The site on this inosine-5'-monophosphate dehydrogenase from Planctomycetota is a mostly helical surface where leucines, valine and methionine lie close to glutamates and arginines. The chemical problem for a binder is to cover that hydrocarbon without stranding the neighbouring charges away from water or a partner. Every structure below is computed, and every verdict on binding comes from a prediction about the interface, never from a measurement.

The target sequence is: MMHSLTARNIMVTRLVTLKAGMDVYAAIATLLKHRISGAPVLDENGDYIGVFSEKCSMRVILDAACESLPQAIIDPFIDRHAKTVDPDTDILSIAQMFEEMPCRRLPVLEDGKVVGQVSRRDLLRSVHDMLLVAPAGRDSDLLYLSSLMDRNDSPIS

The starting minibinder, 93 residues long, is: SINEEALRMLRQFIRILEDYRARASGAGLAAASVVLDDARYAYERVRRNPTPEAVEQALVYMAVVAILQRPELGISAPFAREALDLVYRQLEQ

Here is the predicted structure of the unmutated complex.
Amino acid sequence: MMHSLTARNIMVTRLVTLKAGMDVYAAIATLLKHRISGAPVLDENGDYIGVFSEKCSMRVILDAACESLPQAIIDPFIDRHAKTVDPDTDILSIAQMFEEMPCRRLPVLEDGKVVGQVSRRDLLRSVHDMLLVAPAGRDSDLLYLSSLMDRNDSPIS
Amino acid sequence: SINEEALRMLRQFIRILEDYRARASGAGLAAASVVLDDARYAYERVRRNPTPEAVEQALVYMAVVAILQRPELGISAPFAREALDLVYRQLEQ
């Protein structure tokens, strides 16, 4: 039972997405506005084509510094080989992917569409919640663990 | 420092995994070997270059695995809680 948690169970479904063909500096501004490290990029049909991330934006800056200034769309800077997971991928496998790869977020794809996204913080939240089901369970014990969760909801400083 | 605590916890985690693997056989041995390799890689990444991201990455992996595999690997609840507390402290920096 504890090993049945999957990407679908823990993923964030309210996503910031980007569109192929959009202005590259607008994409960078979107990441900054939402304080996110990357976002999936969709084509005109809404199908997933890759990720545009902080790493991709550093490449834009480097290209500009080397006189390859992109008055351009995001498409050359999309990471089209970024890893994704399906909704049934178990969270241990997701943890291993985050350990083995330099990525901060994994898009969750179903039939070519982005249905969610998982971050390392999503993993932490899921396993913290698993500690809340410990069999010692008085309501006071649960409230103490919930208080730790509230501290994590504090303003980001 | 949190970096020193992270390395200490990771070495303890590795020791726990090594002890379990020494007793394991069959599918348990294979599973323990995969997790042990990942833990050693995480430890070396932090030891060589303890950036905040490298430390966070390693601590998240340790905490998630310690909690998920606690019954199967014989990882104590206090160890799993300490790992989780340390990752939250890292995130507060």

At the outset, the binder's third helix lays Val60, Tyr61, Val64, Ile67 and Leu68 across two target helices, one running through Ile91 and Glu99, the other through Arg120 and Leu131. Its second and fourth helices add contacts on either side. All mutations are in the binder, and each is made on the running best, initially this sequence.

The first design is p.Ala77Arg, in the fourth helix, where the alanine has no steady contact with the target. Predicted affinity increases. Arg77 hydrogen-bonds to the backbone of target Leu131 and Ala134, while binder Tyr20 gains a contact with target Leu145 and binder Arg81 with Leu131. The long side chain probably helps by reaching carbonyls left available at the end of a target helix. This becomes the running best.

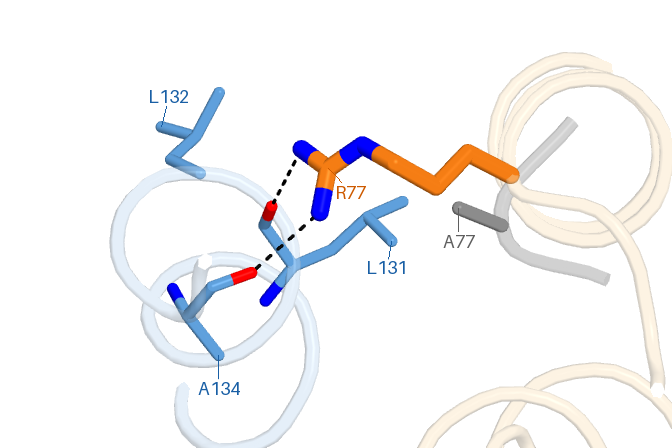
The site of p.Ala77Arg with target Leu131, Leu132 and Ala134, the old side chain in gray, the new one in orange and target residues in blue. Throughout, dashed lines are the polar contacts of just the one model drawn; only those that persist from model to model count as bonds in the text.

Next comes p.Glu53Val + p.Arg77Asp + p.Leu84His. Glu53 forms a salt bridge with target Arg104, Arg77 makes its backbone bonds, and Leu84 rests on target Leu124 and His128. The design scores far below the running best and is dropped. In a shifted pose, Val53 meets target Pro102, His84 hydrogen-bonds to His128 but leaves Leu124, and Asp77 has no steady partner. Three interactions disappear together, so the blame cannot be divided.

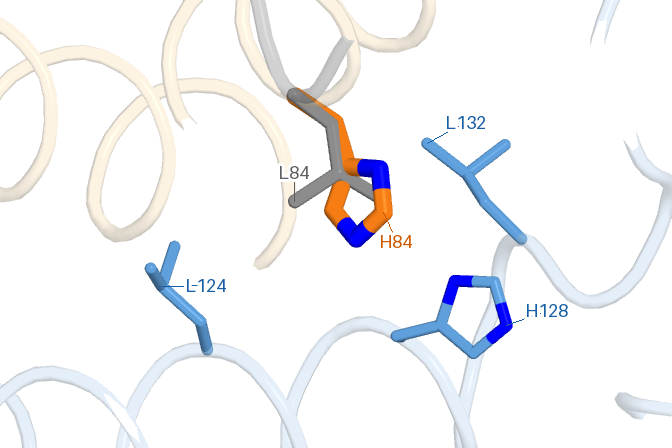
The site of p.Leu84His with target Leu124, His128 and Leu132.

In the second helix, p.Ala42Val enlarges a residue that only grazes target Glu99. Predicted affinity decreases, and the alanine stays. The binder adopts a different pose, with Val42 against target Leu131, across the site. A branched side chain may not fit the original arrangement.

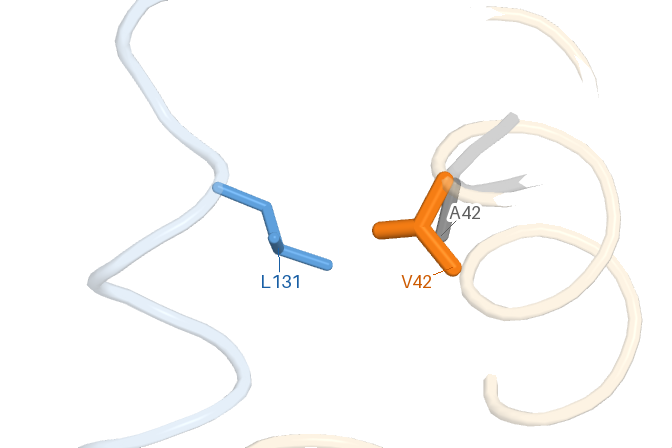
The site of p.Ala42Val with target Leu131.

The design p.Glu53Asp + p.Glu56Gln + p.Pro71Ile alters three residues of the third helix, which respectively pair with target Arg104, pair with Arg120 and lie against Leu142. It scores well below the running best and is set aside. The pose shifts, Asp53 and Gln56 merely brush the target's N-terminus, and Ile71 finds no steady contact. Binder Arg45 also loses its salt bridge to target Glu99. Shortening one acid and neutralizing the other plausibly undoes the charge pairing, though the proline change may contribute.

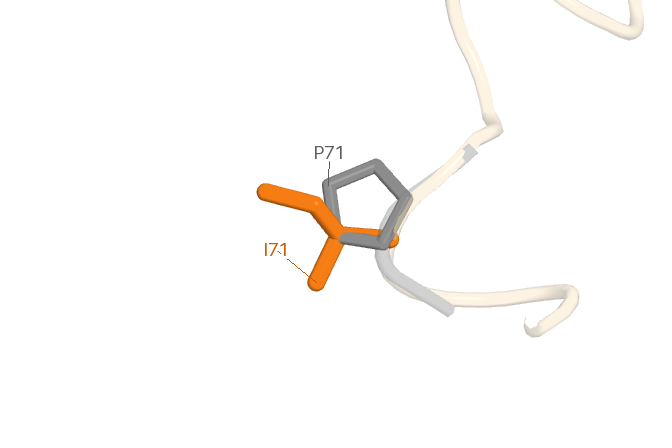
The site of p.Pro71Ile, with no target residue near enough to draw.

With p.Ala42Glu, the alanine skimming target Glu99 becomes an acid. Predicted affinity decreases sharply, and the mutation is discarded. No reliable pose emerges. Repulsion from target Glu99 and Glu100 is a likely factor, but neutral valine also loses here, which suggests that size matters too.

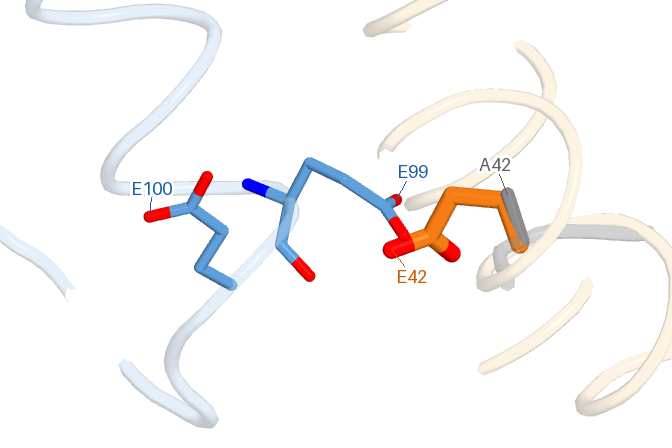
The p.Ala42Glu variant laid onto the earlier pose, with target Glu99 and Glu100.

Three mutations arrive in p.Ala58Lys + p.Glu72Asp + p.Leu91Val. Ala58 lightly touches target Glu99, Glu72 lies against target Leu145 and hydrogen-bonds to its backbone, and binder Leu91 leans on target Arg121. The result scores far below the running best, which stands. The complex cannot be placed with confidence, so the cause is open: two contacting side chains are shortened while a small one grows long and charged.

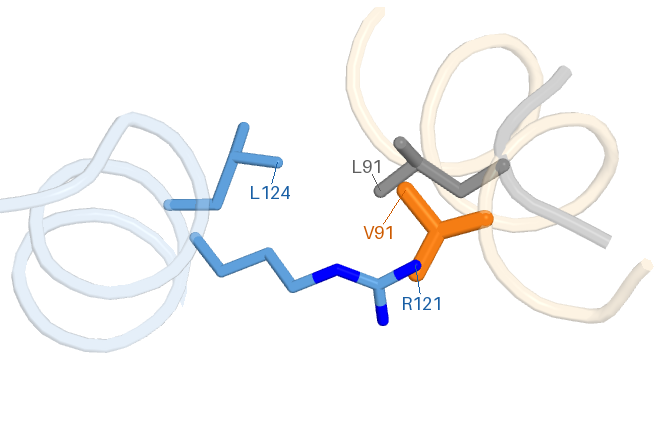
The p.Leu91Val side chain laid onto the earlier pose, with target Arg121 and Leu124.

On its own, p.Leu84Val shortens the fourth-helix leucine that spans target Leu124 and His128. Predicted affinity decreases, so leucine is retained. Val84 still meets His128 but no longer Leu124, and binder Arg81 loses target Leu131. The position seems to need enough nonpolar reach to cover both partners, which histidine also failed to do.

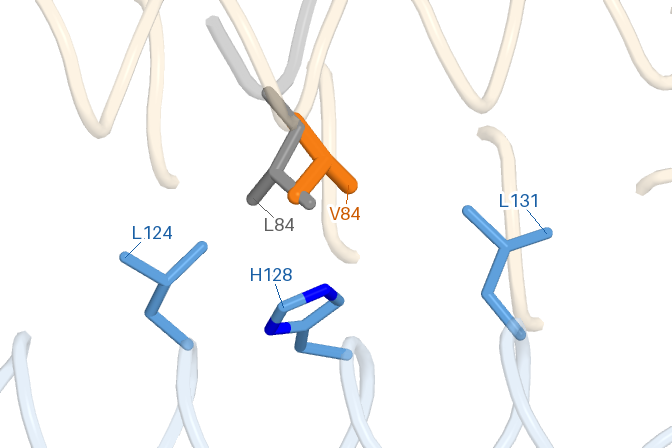
The site of p.Leu84Val with target Leu124, His128 and Leu131.

The design p.Tyr20Met + p.Pro71Trp + p.Glu72Trp replaces two residues touching target Leu145, Tyr20 and Glu72, along with the proline on target Leu142. It scores below the running best and goes no further. Trp71 lies against target Asp141 and Trp72 against Ile156, while Met20 has no steady contact. Backbone hydrogen bonds from binder Gln69 and Glu72 to Leu145, and from Arg77 to Ala134, are gone. The added aromatic surface apparently does not repay the combined losses.

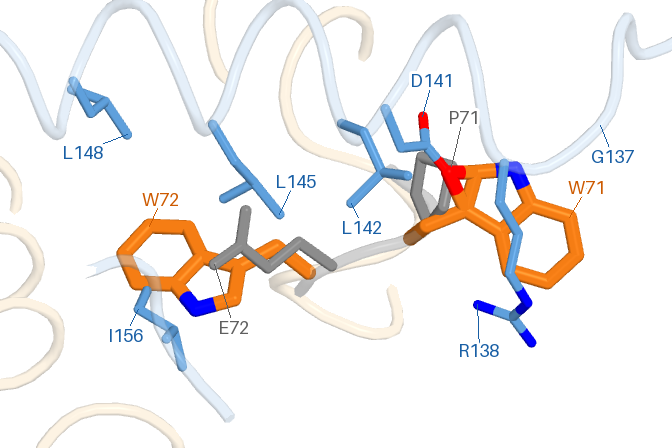
The sites of p.Pro71Trp and p.Glu72Trp, with target residues including Asp141, Leu142, Leu145 and Ile156.

In p.Ala58Phe, a ring replaces the third-helix methyl group at the fringe of target Glu99. A large decrease in predicted affinity follows, and Ala58 is kept. Phe58 makes no steady target contact, the pose shifts, and binder Tyr20 and Gln69 lose contacts around target Leu145. Bulk here may disturb how the helices sit, a reading that also fits the earlier design containing Lys58.

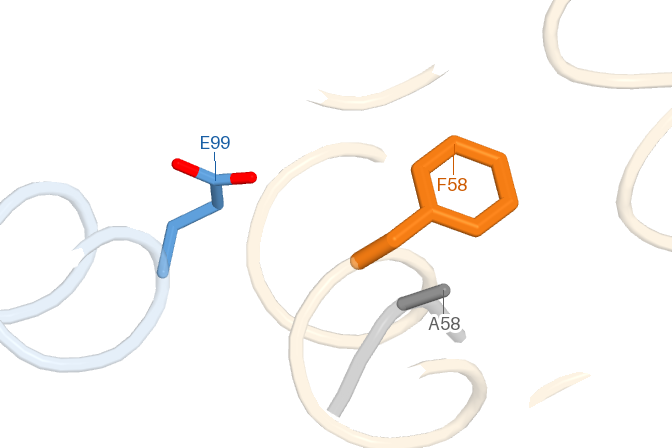
The site of p.Ala58Phe with target Glu99.

Charged residues are the subject of p.Asp38Glu + p.Arg45Glu + p.Glu53Gly. Asp38 sits against target Glu99 and Glu100, close to like charge, while Arg45 pairs with Glu99 and Glu53 with target Arg104. The design scores far below the running best and is abandoned. It docks differently, with Glu38 on target His128 and neither Glu45 nor Gly53 steadily engaged. Removing two salt bridges and presenting another acid to an acidic patch probably makes the old pose unfavorable.

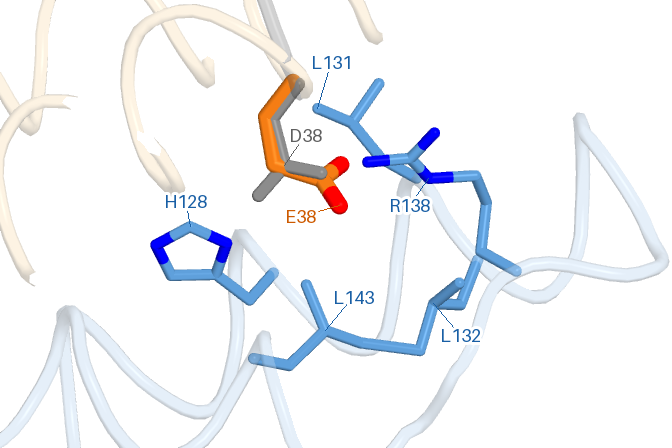
The site of p.Asp38Glu, with target residues including His128, Leu131 and Arg138.

In the first helix, p.Tyr20His puts a smaller ring in place of the one resting on target Leu145. Predicted affinity is essentially unchanged, and the running best keeps its tyrosine. His20 has no steady contact, and a shift in pose takes binder Gln69 off target Tyr144 and Leu145. These outlying contacts appear to contribute little.

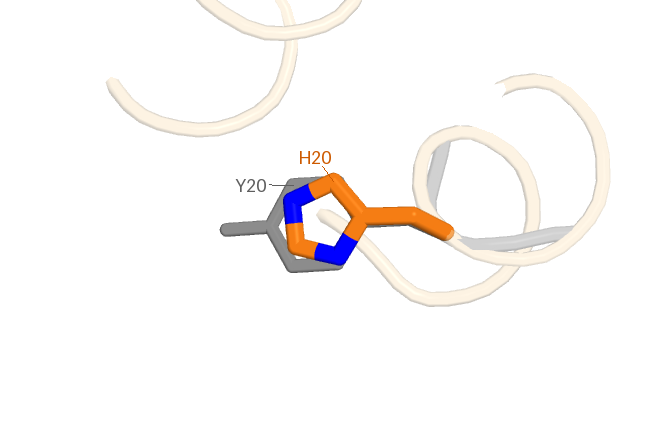
The site of p.Tyr20His, with no target residue close enough to show.

The design p.Ala32Gln + p.Gln57Arg + p.Tyr61Glu changes one residue without steady contacts and two central ones. Gln57 hydrogen-bonds to the backbone of target Phe98, Glu99 and Met101, and Tyr61 covers target Ala95, Gln96 and Glu99. Predicted affinity decreases steeply, and none of the three is adopted. There is no trustworthy pose to inspect. Arginine may not fit the glutamine's backbone site, and Glu61 would trade a broad ring for negative charge beside Glu99, but neither effect is isolated.

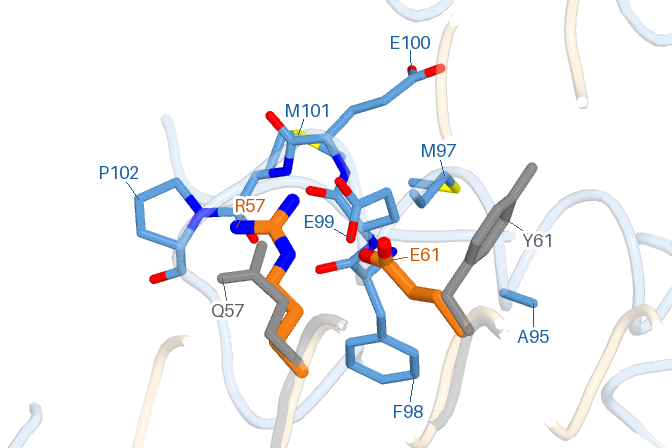
The p.Gln57Arg and p.Tyr61Glu side chains laid onto the earlier pose, with target residues including Ala95, Phe98, Glu99 and Met101.

In p.Glu53Pro + p.Val65Ala + p.Leu84Val, the outgoing residues are the partner of target Arg104, a valine just touching target Leu92, and the leucine on Leu124 and His128. This scores far below the running best and is rejected. No dependable pose is found. Val84 alone costs less, so the other mutations likely add to the damage, with proline unable to form the salt bridge.

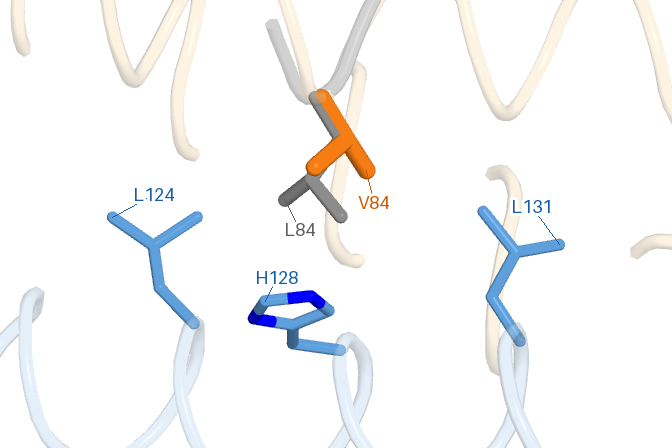
The p.Leu84Val side chain laid onto the earlier pose, with target Leu124, His128 and Leu131.

Then comes p.Ala30Glu + p.Gln57Phe + p.Val64Ile. Ala30 touches target Met149, Gln57 makes its backbone bonds, and Val64 nestles among target Ala95, Leu123 and Val127. Predicted affinity decreases greatly, leaving the running best in place. The model again settles on no firm pose. Phenylalanine cannot supply the amide's hydrogen bonds, and isoleucine may crowd the centre, though any of the three could be responsible.

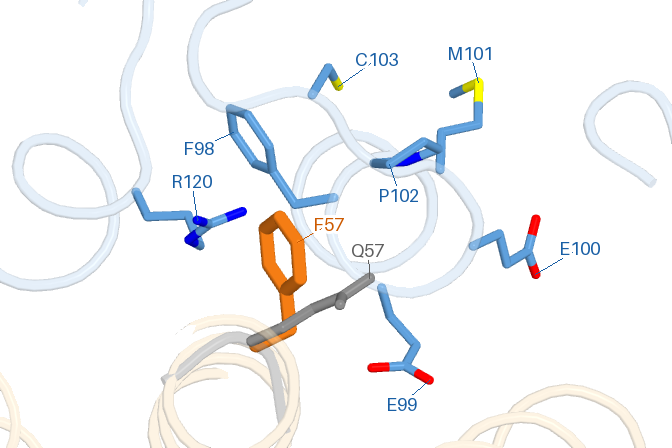
The p.Gln57Phe side chain laid onto the earlier pose, with target residues including Phe98, Glu99, Met101 and Arg120.

The mutation p.Val35Pro falls in the second helix, on a residue in glancing contact with target Gln96 and Leu145. It scores about level with the running best and is not carried forward. Pro35 has no steady contact. The pose shifts, binder Tyr20 and Gln69 lose contacts around Leu145, and Arg77 gains packing on target Leu131. Proline often disrupts helices, and the contacts do not explain its tolerance here.

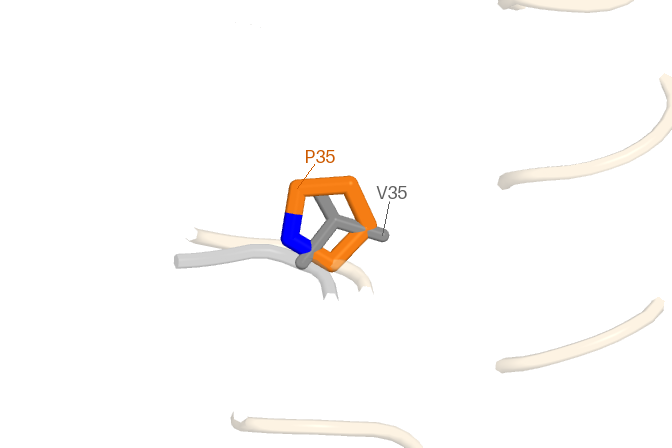
The site of p.Val35Pro, with no target residue within drawing range.

With p.Arg70Lys, the third helix keeps its positive charge at a position lacking steady target contacts. Predicted affinity decreases, and arginine remains. Lys70 is no more engaged, but binder Arg77 loses its hydrogen bond to target Ala134. The effect may be indirect, and the contacts offer no firm explanation.

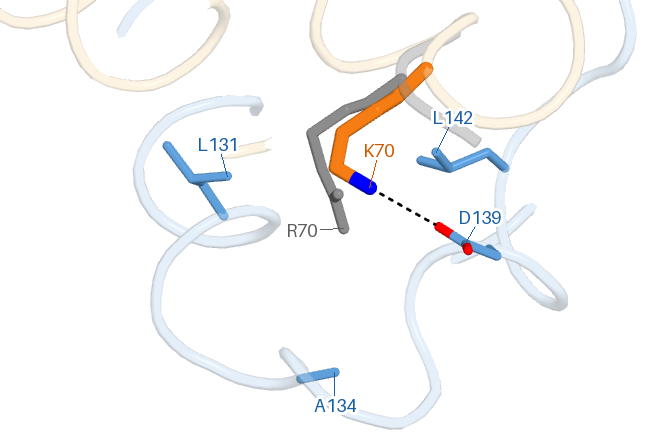
The site of p.Arg70Lys with target Leu131, Ala134, Asp139 and Leu142.

The design p.Asp38Asn + p.Leu68Val + p.Val87Ala touches three helices. Asp38 lies against target Glu99 and Glu100, Leu68 against target Ile91, Leu92, Val127 and Met130, and Val87 against target Leu124. It scores above the running best and takes its place with all three mutations. In a shifted pose, Asn38 rests on target Gln96, Val68 keeps the leucine's partners except Val127, and Ala87 still meets Leu124. Binder Glu92 gains a salt bridge to target Arg121, and binder Glu56 and Leu91 gain packing on Arg120 and Leu124 respectively, while Tyr20 and Gln69 leave Leu145. Relief of charge repulsion and closer seating through smaller side chains are both plausible, but no single mutation can be credited.

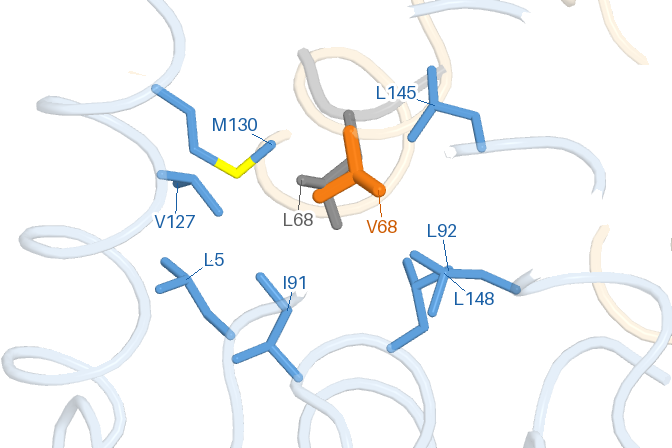
The site of p.Leu68Val, with target residues including Ile91, Leu92, Val127 and Met130.

On this new background, p.Pro71Gly removes a ring that now only brushes target Leu142. Predicted affinity holds roughly steady, so the proline stays. Gly71 grazes target Asp139 and Leu142, binder Tyr20 and Ala31 pick up Leu145, and Gln69 hydrogen-bonds to the backbone of target Leu143. Once more, contacts in this region seem to come and go with little consequence.

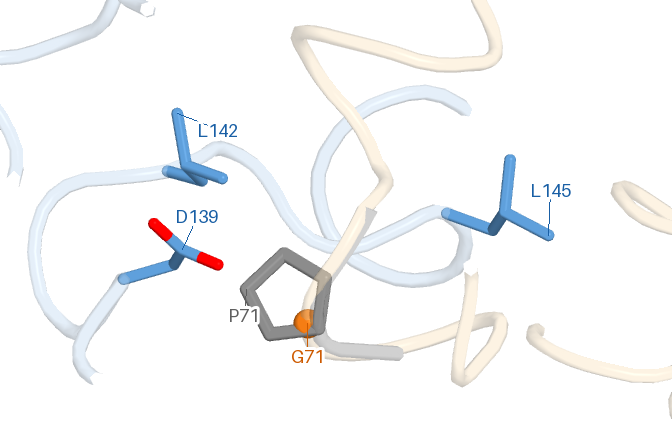
The site of p.Pro71Gly with target Asp139, Leu142 and Leu145.

The best design overall is p.Asp38Asn + p.Leu68Val + p.Ala77Arg + p.Val87Ala, which has a confidently modelled interface and higher predicted affinity than the start. Its sequence is: SINEEALRMLRQFIRILEDYRARASGAGLAAASVVLDNARYAYERVRRNPTPEAVEQALVYMAVVAIVQRPELGISRPFAREALDLAYRQLEQ

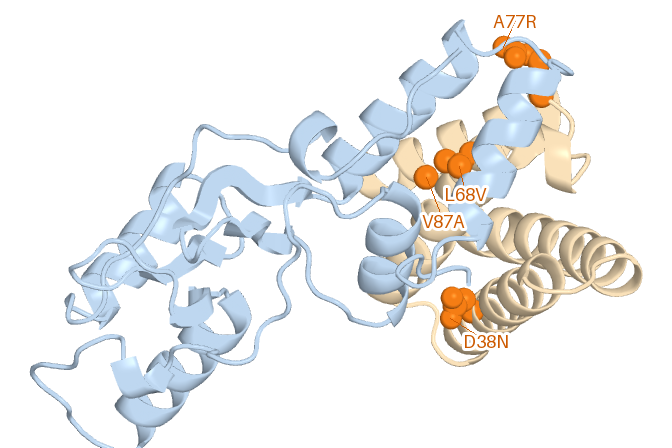
The whole final complex, with the target in pale blue, the binder in pale orange and the side chains that differ from the start as orange spheres.

The predictions favor a nonpolar centre with matched polar groups around it. Binder Val60, Val64, Ile67 and Val68 cover the target's hydrophobic surface, including Leu92, Ala95, Leu124, Val127 and Leu131, with Tyr61 lying over Ala95, Gln96 and Glu99. Binder position 84 does better with leucine than valine, reaching both target Leu124 and His128 alongside Tyr88. Arginine at position 77, bonded to the target backbone at Leu131, is the one gain traced to a single mutation.

At the rim, the favored design offers Glu53, Glu56 and Glu92 to target Arg104, Arg120 and Arg121, Arg45 to target Glu99, and the amide of Gln57 to the backbone around Phe98. It also has neutral Asn38 and compact residues at 68 and 87. The evidence for these choices comes from modelled contacts and combined mutations, so it is less specific.

The predictions argue against enlarging binder Ala42 or Ala58, swapping Arg70 for lysine, adding acids near target Glu99 and Glu100, and combinations that remove Glu53 or Gln57. Extra contacts around target Leu145 bring no clear predicted benefit, and are a poor trade for the central packing or the salt bridges beside it.